The target is a Roadblock/LAMTOR2 domain-containing protein.

Target sequence: MPSAPRIQQSSQGPAEQLQTLLTGFRDRVDGVRGVAVADRSGLPVASSFDTRANILTITAMATMAVQSSQRVYQNLALTGPTDIVMVGPDSTVFVSTVAESQLSVIVVLEGFANLGLVRIEVERLSRELSEVLGL

Starting minibinder: MLILEFADDYSDEIEEIARELAEEVEENDDEDFPHRWAEDENGELFFILAFREDGEVRYSIFRVVN

Modelled complex:
């Protein structure tokens, strides 16, 4: 007796899942020029940017800001930081660490930004990333 | 939360550090981002970095905001 045909399930691979999460984040937060996820070395794991040119530069700078500031805080017997905001003349960069600094979420925002909403939505994105990546 | 704000006014000492970092970038074709935390004579804390963008060496100076 033949077995019932097996229904083939398709699932997104890890790279597609990450892109879906980044796209969802950008849909929920206005004024996002781009978002990236970087590993401990500052290399991008995933990114979604408008027409911006240099993702590697942005993720490297963000990662160095996190790591060097944590070193300074440690030397002062302080904990942190886990979030950094870099306010420039034309844009703002929000950086948040995930899973004990195994990853960083880097958000590039146009001009004036609602940092309260950004923080909330980055916390959501961070949980989603941890789930997808098993962290 | 650490807030770093782009600074357009800073002492000569802070600018000298930025220029030293920029010289490091000019002397190397690596994709390094030399950086330094520095305190000026007034006790203000800065994050200073240099980098190459579109073939040009640049630096950025950020003031720590409390």
């Amino acid at each position: 007796m033949p077995s019932a045909p097996r229904i083939q399930q398709s699932s997104q691979g890890p790279a597609e899942q990450l892109q879906t999460l980044l796209t969802g984040f950008r849909d929920r937060v206005d004024g996002v020029r781009g978002v990236a996820v970087a590993d401990r070395s500052g290399l991008p794991v995933a990114s979604s940017f408008d027409t911006r040119a240099n993702i590697l530069t942005i993720t490297a700078m963000a990662t160095m800001a996190v790591q060097s500031s944590q070193r300074v805080y440690q030397n002062l017997a302080l904990t942190g930081p886990t979030d950094i905001v870099m306010v420039g003349p034309d844009s703002t960069v929000f950086v948040s660490t995930v899973a004990e600094s195994q990853l960083s979420v880097i958000v590039v925002l146009e001009g004036f930004a609602n940092l309260g909403l950004v923080r909330i939505e980055v916390e959501r994105l961070s949980r989603e990333l941890s789930e997808v990546l098993g962290l | 939360m650490l807030i770093l704000e782009f600074a357009d006014d800073y002492s000569d000492e802070i600018e000298e550090i930025a220029r030293e970092l920029a010289e490091e970038v000019e002397e190397n074709d690596d994709e390094d981002f030399p950086h330094r935390w520095a305190e000026d004579e007034n006790g203000e804390l800065f994050f200073i970095l240099a980098f190459r963008e579109d073939g040009e060496v640049r630096y950025s100076i950020f003031r720590v905001v409390n």

All structures and binding effects here are computed predictions, with no experimental measurements behind them.

The first step is H35→L, at a histidine in binder strand 2 that rests against target M64. When you put this mutation into the binder, predicted affinity falls sharply, so the starting design remains the parent sequence, the best so far and the base for the next step. The variant has no reliable bound pose. Histidine's flat shape or polarity may matter here.

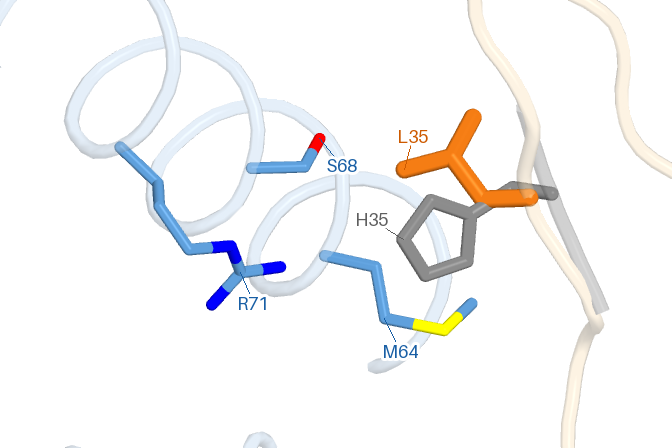
H35→L overlaid on the parent's pose, with the old side chain gray, the new one orange and target M64, S68 and R71 blue. In every panel, a dashed line is a polar contact in that particular model; some don't hold up in repeat predictions, and the text doesn't count them.

E31→I changes a binder loop residue that only grazes target L56. The short version: likely much worse binding, and the mutation is dropped. The binder can no longer be placed with confidence, which so marginal a contact does not explain.

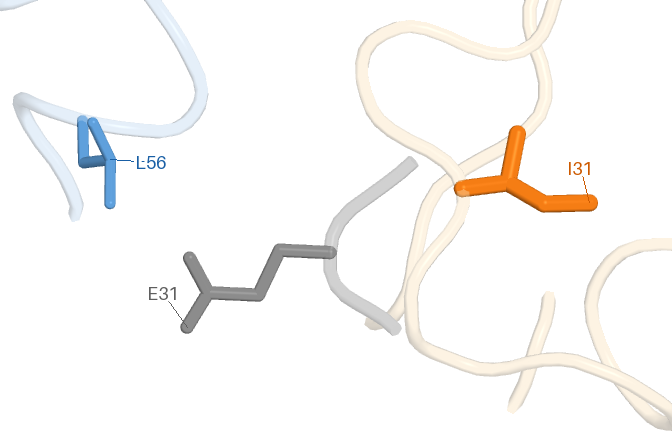
E31→I overlaid on the parent's pose, beside target L56.

F6→Y adds a hydroxyl to a ring in binder strand 1. F6 lies against target G88 and P89, and its backbone hydrogen-bonds to that of V87. As far as predicted binding goes, F6→Y is beneficial, and it joins the parent sequence. Y6 keeps the same contacts. Elsewhere, binder E53 gains packing and a hydrogen bond with target N54, while binder F33 loses target M64. The retained ring probably preserves the fit against the target loop, but the local contacts do not explain the gain.

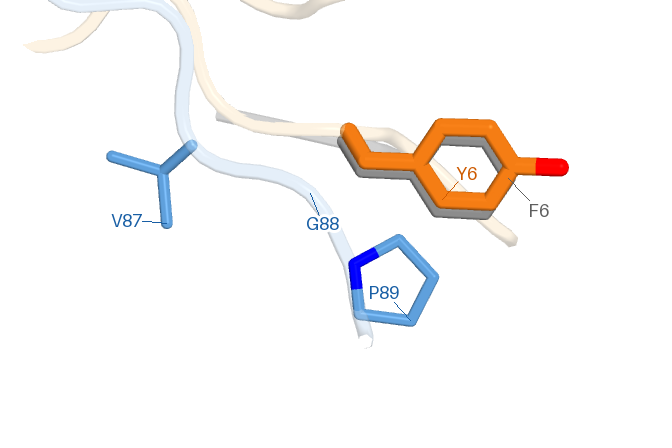
F6→Y with target V87, G88 and P89.

F47→L + L49→F swaps two side chains in binder strand 3, where F47 touches target helix residues M64 and A65, and L49 touches M61. The variant is expected to lose affinity and is not kept. L47 reaches only target A65, while F49 meets M61 and A65. Binder F33 regains target M64, and binder E53 loses target N54. The smaller residue at 47 may cover the helix less well, though this step alone cannot separate the two mutations.

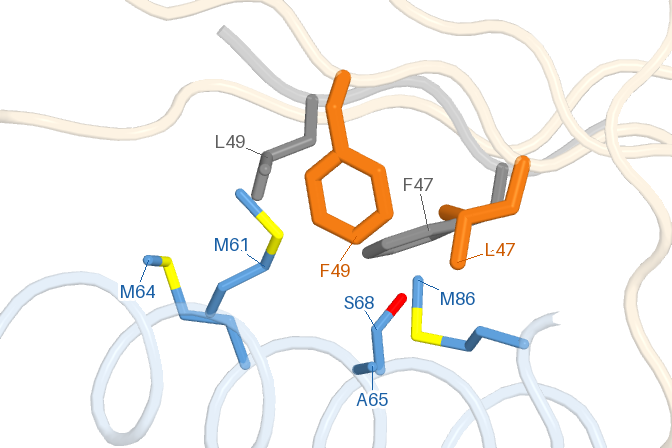
F47→L + L49→F with target M61, M64, A65, S68 and M86.

H35→L comes up again, now alongside Y6, with the histidine still against target M64. In the modelling, it appears to compromise binding severely, and the parent sequence stands. Again no dependable pose emerges, suggesting that hydrophobicity alone cannot replace this polar ring.

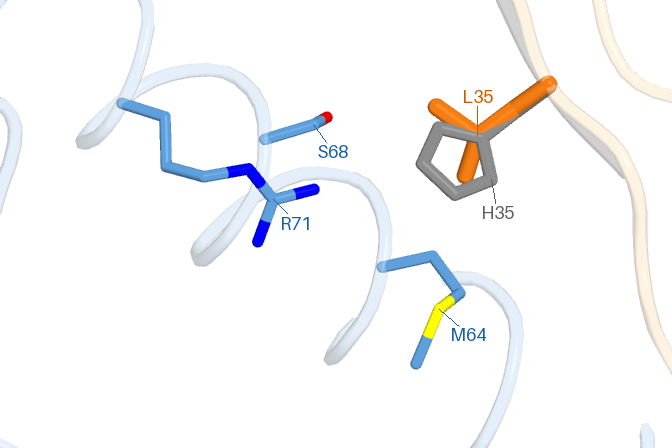
H35→L superposed on the parent's pose, with target M64, S68 and R71.

L4→A shortens a binder strand 1 residue that packs against target I84 and M86 and forms backbone hydrogen bonds with V85 and V87. With this mutation in the binder, computed affinity falls steeply, so L4 stays. The binding mode becomes uncertain. Alanine can make the same backbone bonds, so the strand pairing probably also needs leucine's hydrophobic bulk.

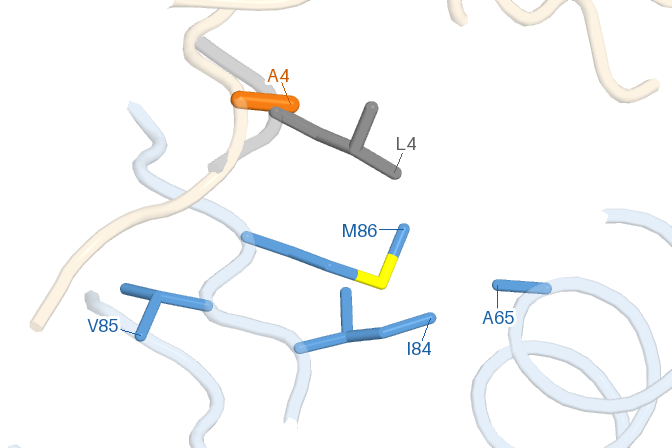
L4→A overlaid on the parent's pose, with target A65, I84, V85 and M86.

L2→F + F47→V alters two binder strands. L2 touches target P81 and I84 and pairs with the backbone of D83 and V85, while binder F47 covers target M64 and A65. In short, binding is likely much worse, and neither mutation is kept. There is no trustworthy pose to inspect. Crowding at 2, lost packing at 47 or both could be responsible.

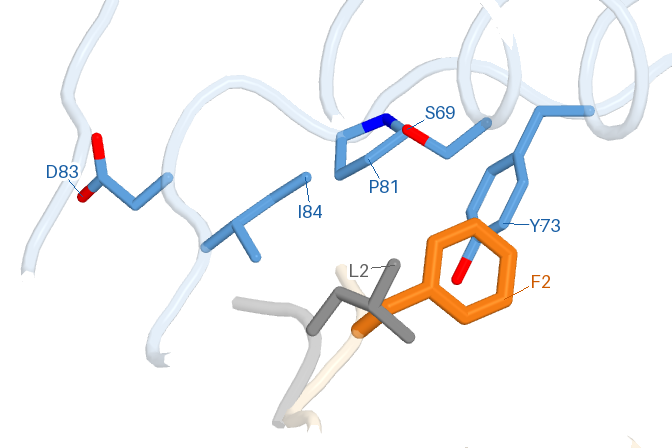
L2→F from the double variant, overlaid on the parent's pose near target S69, Y73, P81, D83 and I84.

Y6→R puts a flexible, charged side chain where the binder's ring meets target G88 and P89. For modelled binding, this is strongly detrimental, and Y6 is retained. No convincing complex results. Glycine and proline offer arginine no countercharge and plausibly suit the flat face of phenylalanine or tyrosine better.

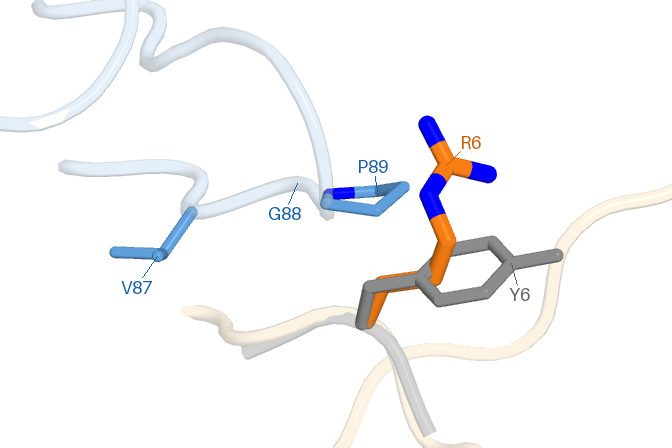
Y6→R superposed on the parent's pose, with target V87, G88 and P89.

L2→Y replaces the binder leucine beside target P81 and I84. The variant is predicted to lose a great deal of affinity and is set aside. Its placement is unresolved, as with the earlier variant carrying F2. An aromatic ring may be too bulky to let the strands pair here.

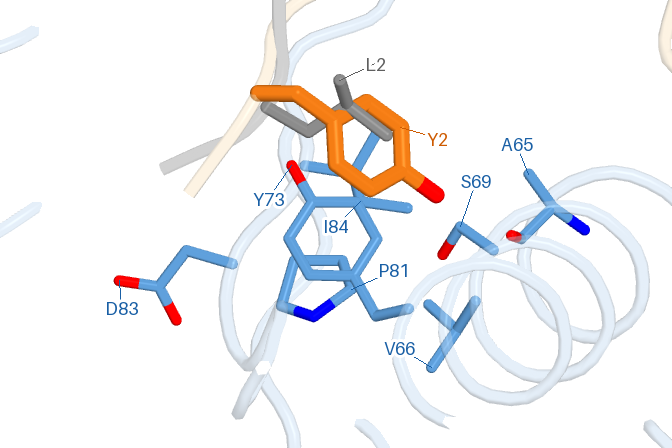
L2→Y overlaid on the parent's pose, with target residues including S69, Y73, P81 and I84.

F47→M exchanges the binder ring on target M64 and A65 for a flexible hydrophobic chain. Per the predictions, it appears to compromise binding badly, leaving the parent sequence unchanged. No reliable pose is found. A broad, rigid ring may be needed to fill the space over the target's small A65.

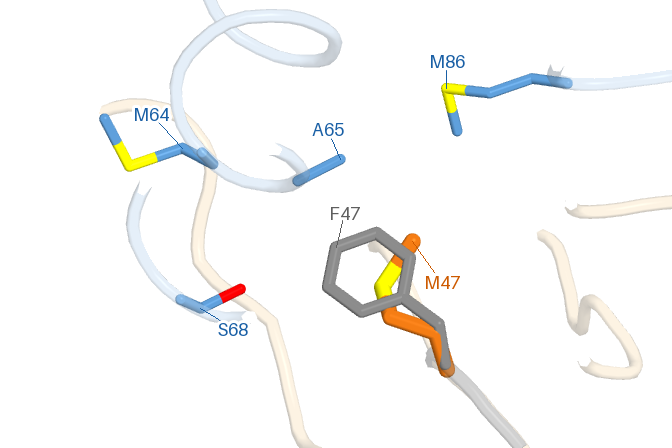
F47→M overlaid on the parent's pose, with target M64, A65, S68 and M86.

F33→V shrinks a binder loop residue that leans on T57 and A60 of the target helix. When you make this mutation, expected affinity drops sharply, so F33 remains. The new contacts cannot be assigned with confidence, but valine is probably too short to span the gap from loop to helix.

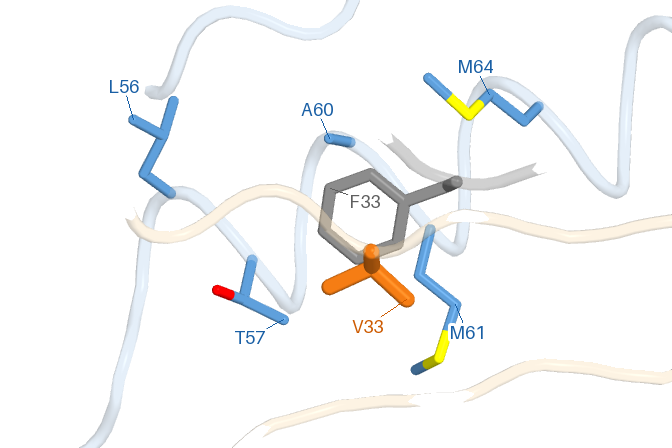
F33→V with target L56, T57, A60, M61 and M64.

F33→V + H35→L replaces two binder rings, the first on target T57 and A60 and the second on M64. The short version for the pair: likely far worse binding, and it is discarded. As with each mutation alone, the pose is uncertain, with no sign that either compensates for the other.

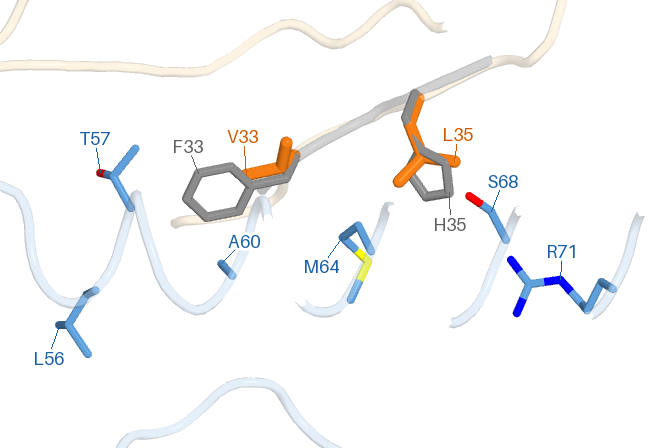
F33→V + H35→L superposed on the parent's pose, with target residues including T57, A60 and M64.

W37→L changes a tryptophan in binder strand 2 that hydrogen-bonds to target S68 and lies against S68, S69 and V72. As far as computed binding goes, it is highly detrimental and is not carried forward. The variant lacks a credible pose. Leucine's side chain is smaller and cannot hydrogen-bond, so losing the link to the target's serine is one plausible cause.

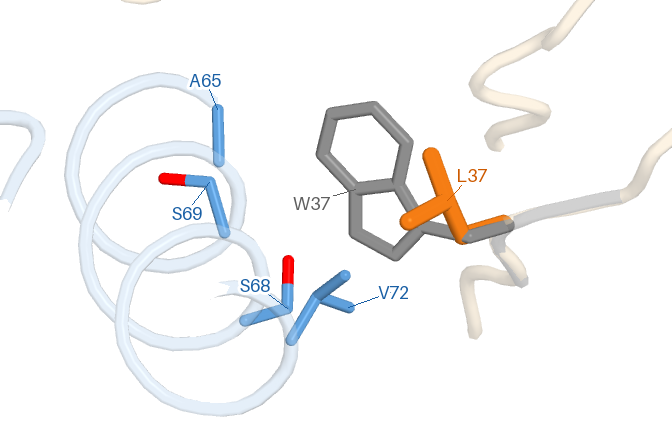
W37→L overlaid on the parent's pose, with target A65, S68, S69 and V72.

L4→V + F62→K changes two binder residues that touch target M86: L4, which also meets target I84, and F62 in strand 4. The variant is expected to lose much of its affinity, and the parent sequence holds. No bound arrangement is well supported. Valine may underfill its site, or lysine may bring charge into a hydrophobic patch, but neither effect is isolated.

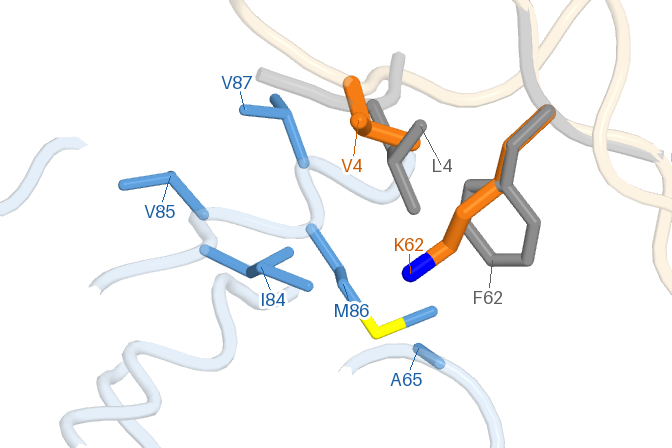
L4→V + F62→K overlaid on the parent's pose, with target A65 and I84 through V87.

F47→V is now made alone, at the binder ring covering target M64 and A65. By the computation, it appears to weaken binding greatly, so F47 stays. The pose is again unreliable. Together with the methionine and leucine variants, this suggests that the site prefers an aromatic ring to other hydrophobic shapes.

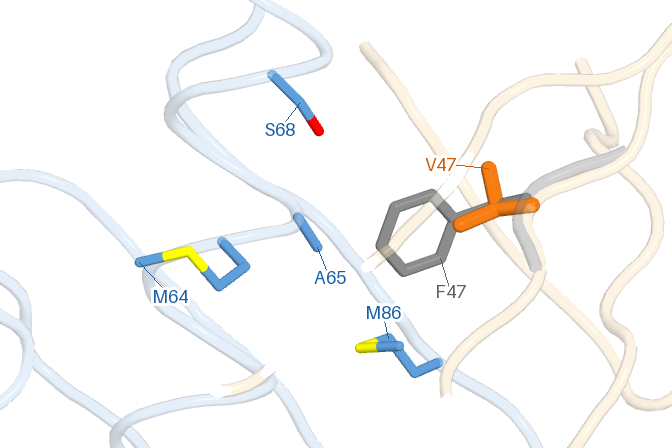
F47→V superposed on the parent's pose, with target M64, A65, S68 and M86.

L49→F enlarges the binder residue on target M61, this time with F47 in place. When you put it into the binder, predicted affinity rises greatly, and it joins Y6 in the parent sequence. F49 touches target M61, M64 and M86. Binder F33 gains target M61 and M64, although binder E53 loses target N54. The ring probably fills a methionine-lined space between the target's helix and strand, where flexible, sulfur-containing side chains can settle around it. The comparison also points to F47→L as the liability in the earlier swap.

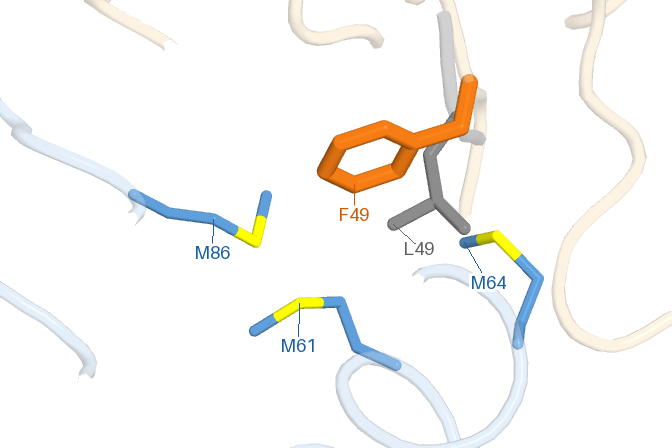
L49→F with target M61, M64 and M86.

W37→E + F62→W changes two binder aromatics. W37 hydrogen-bonds to target S68 and also touches S69 and V72, while binder F62 rests on target M86. For predicted binding the pair is beneficial, and both mutations enter the parent sequence. E37 gives up target S69 and V72, but keeps the S68 hydrogen bond and adds a salt bridge to R71. W62 spans target M61, M86 and G88. Binder H35 gains a hydrogen bond to target Q67, and binder L2 trades target I84 for S69. Binder M1 and E5 lose target R119 and V87, respectively. Charge pairing, unavailable to leucine at 37, and broader packing at 62 could each help, so neither gets sole credit.

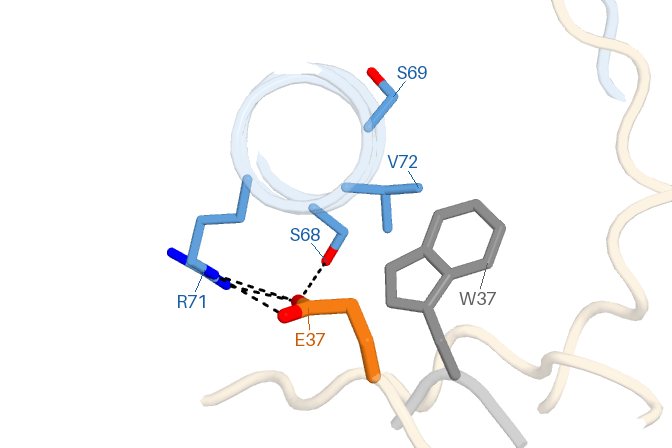
W37→E with target S68, S69, R71 and V72.

The best design overall carries F6→Y + W37→E + L49→F + F62→W. It is predicted to bind far better than the start, with a confidently modelled interface.

Final sequence: MLILEYADDYSDEIEEIARELAEEVEENDDEDFPHREAEDENGELFFIFAFREDGEVRYSIWRVVN

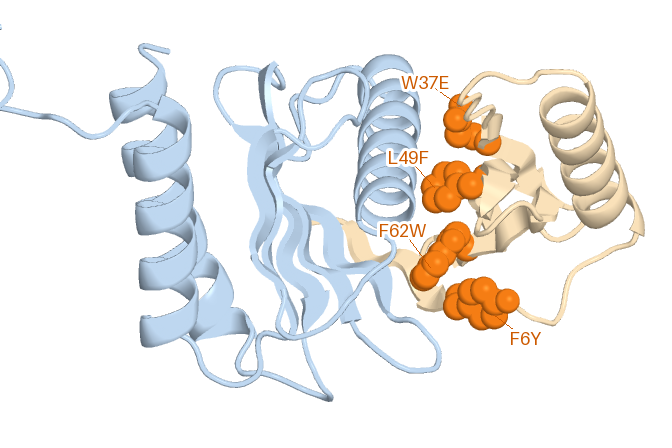
The whole final complex, with the target pale blue, the binder pale orange and side chains that differ from the start as orange spheres.

The predictions favor a binder whose first strand pairs with the backbone of target D83, V85 and V87, with leucines at binder positions 2 and 4 and a ring, preferably tyrosine, at 6 against target P89. They also favor aromatic cover of the target's helix and methionines. In the final model, binder F33 meets target A60 and M64, binder F49 meets target M61, M64 and A65, and binder W62 meets target M61, M86 and G88. Binder F47 lies further along the helix than in earlier models, on target S68, S69 and V72.

The target's polar Q67, S68 and R71 appear to suit hydrogen-bonding partners, supplied by binder H35 and E37, though E37 and W62 are supported only as a pair. The predictions argue against aromatics at binder position 2, alanine at 4, arginine at 6 and isoleucine at 31, and against aliphatic replacements at 33, 35, 37 or 47. Valine at 4 and lysine at 62 are disfavored at least in combination.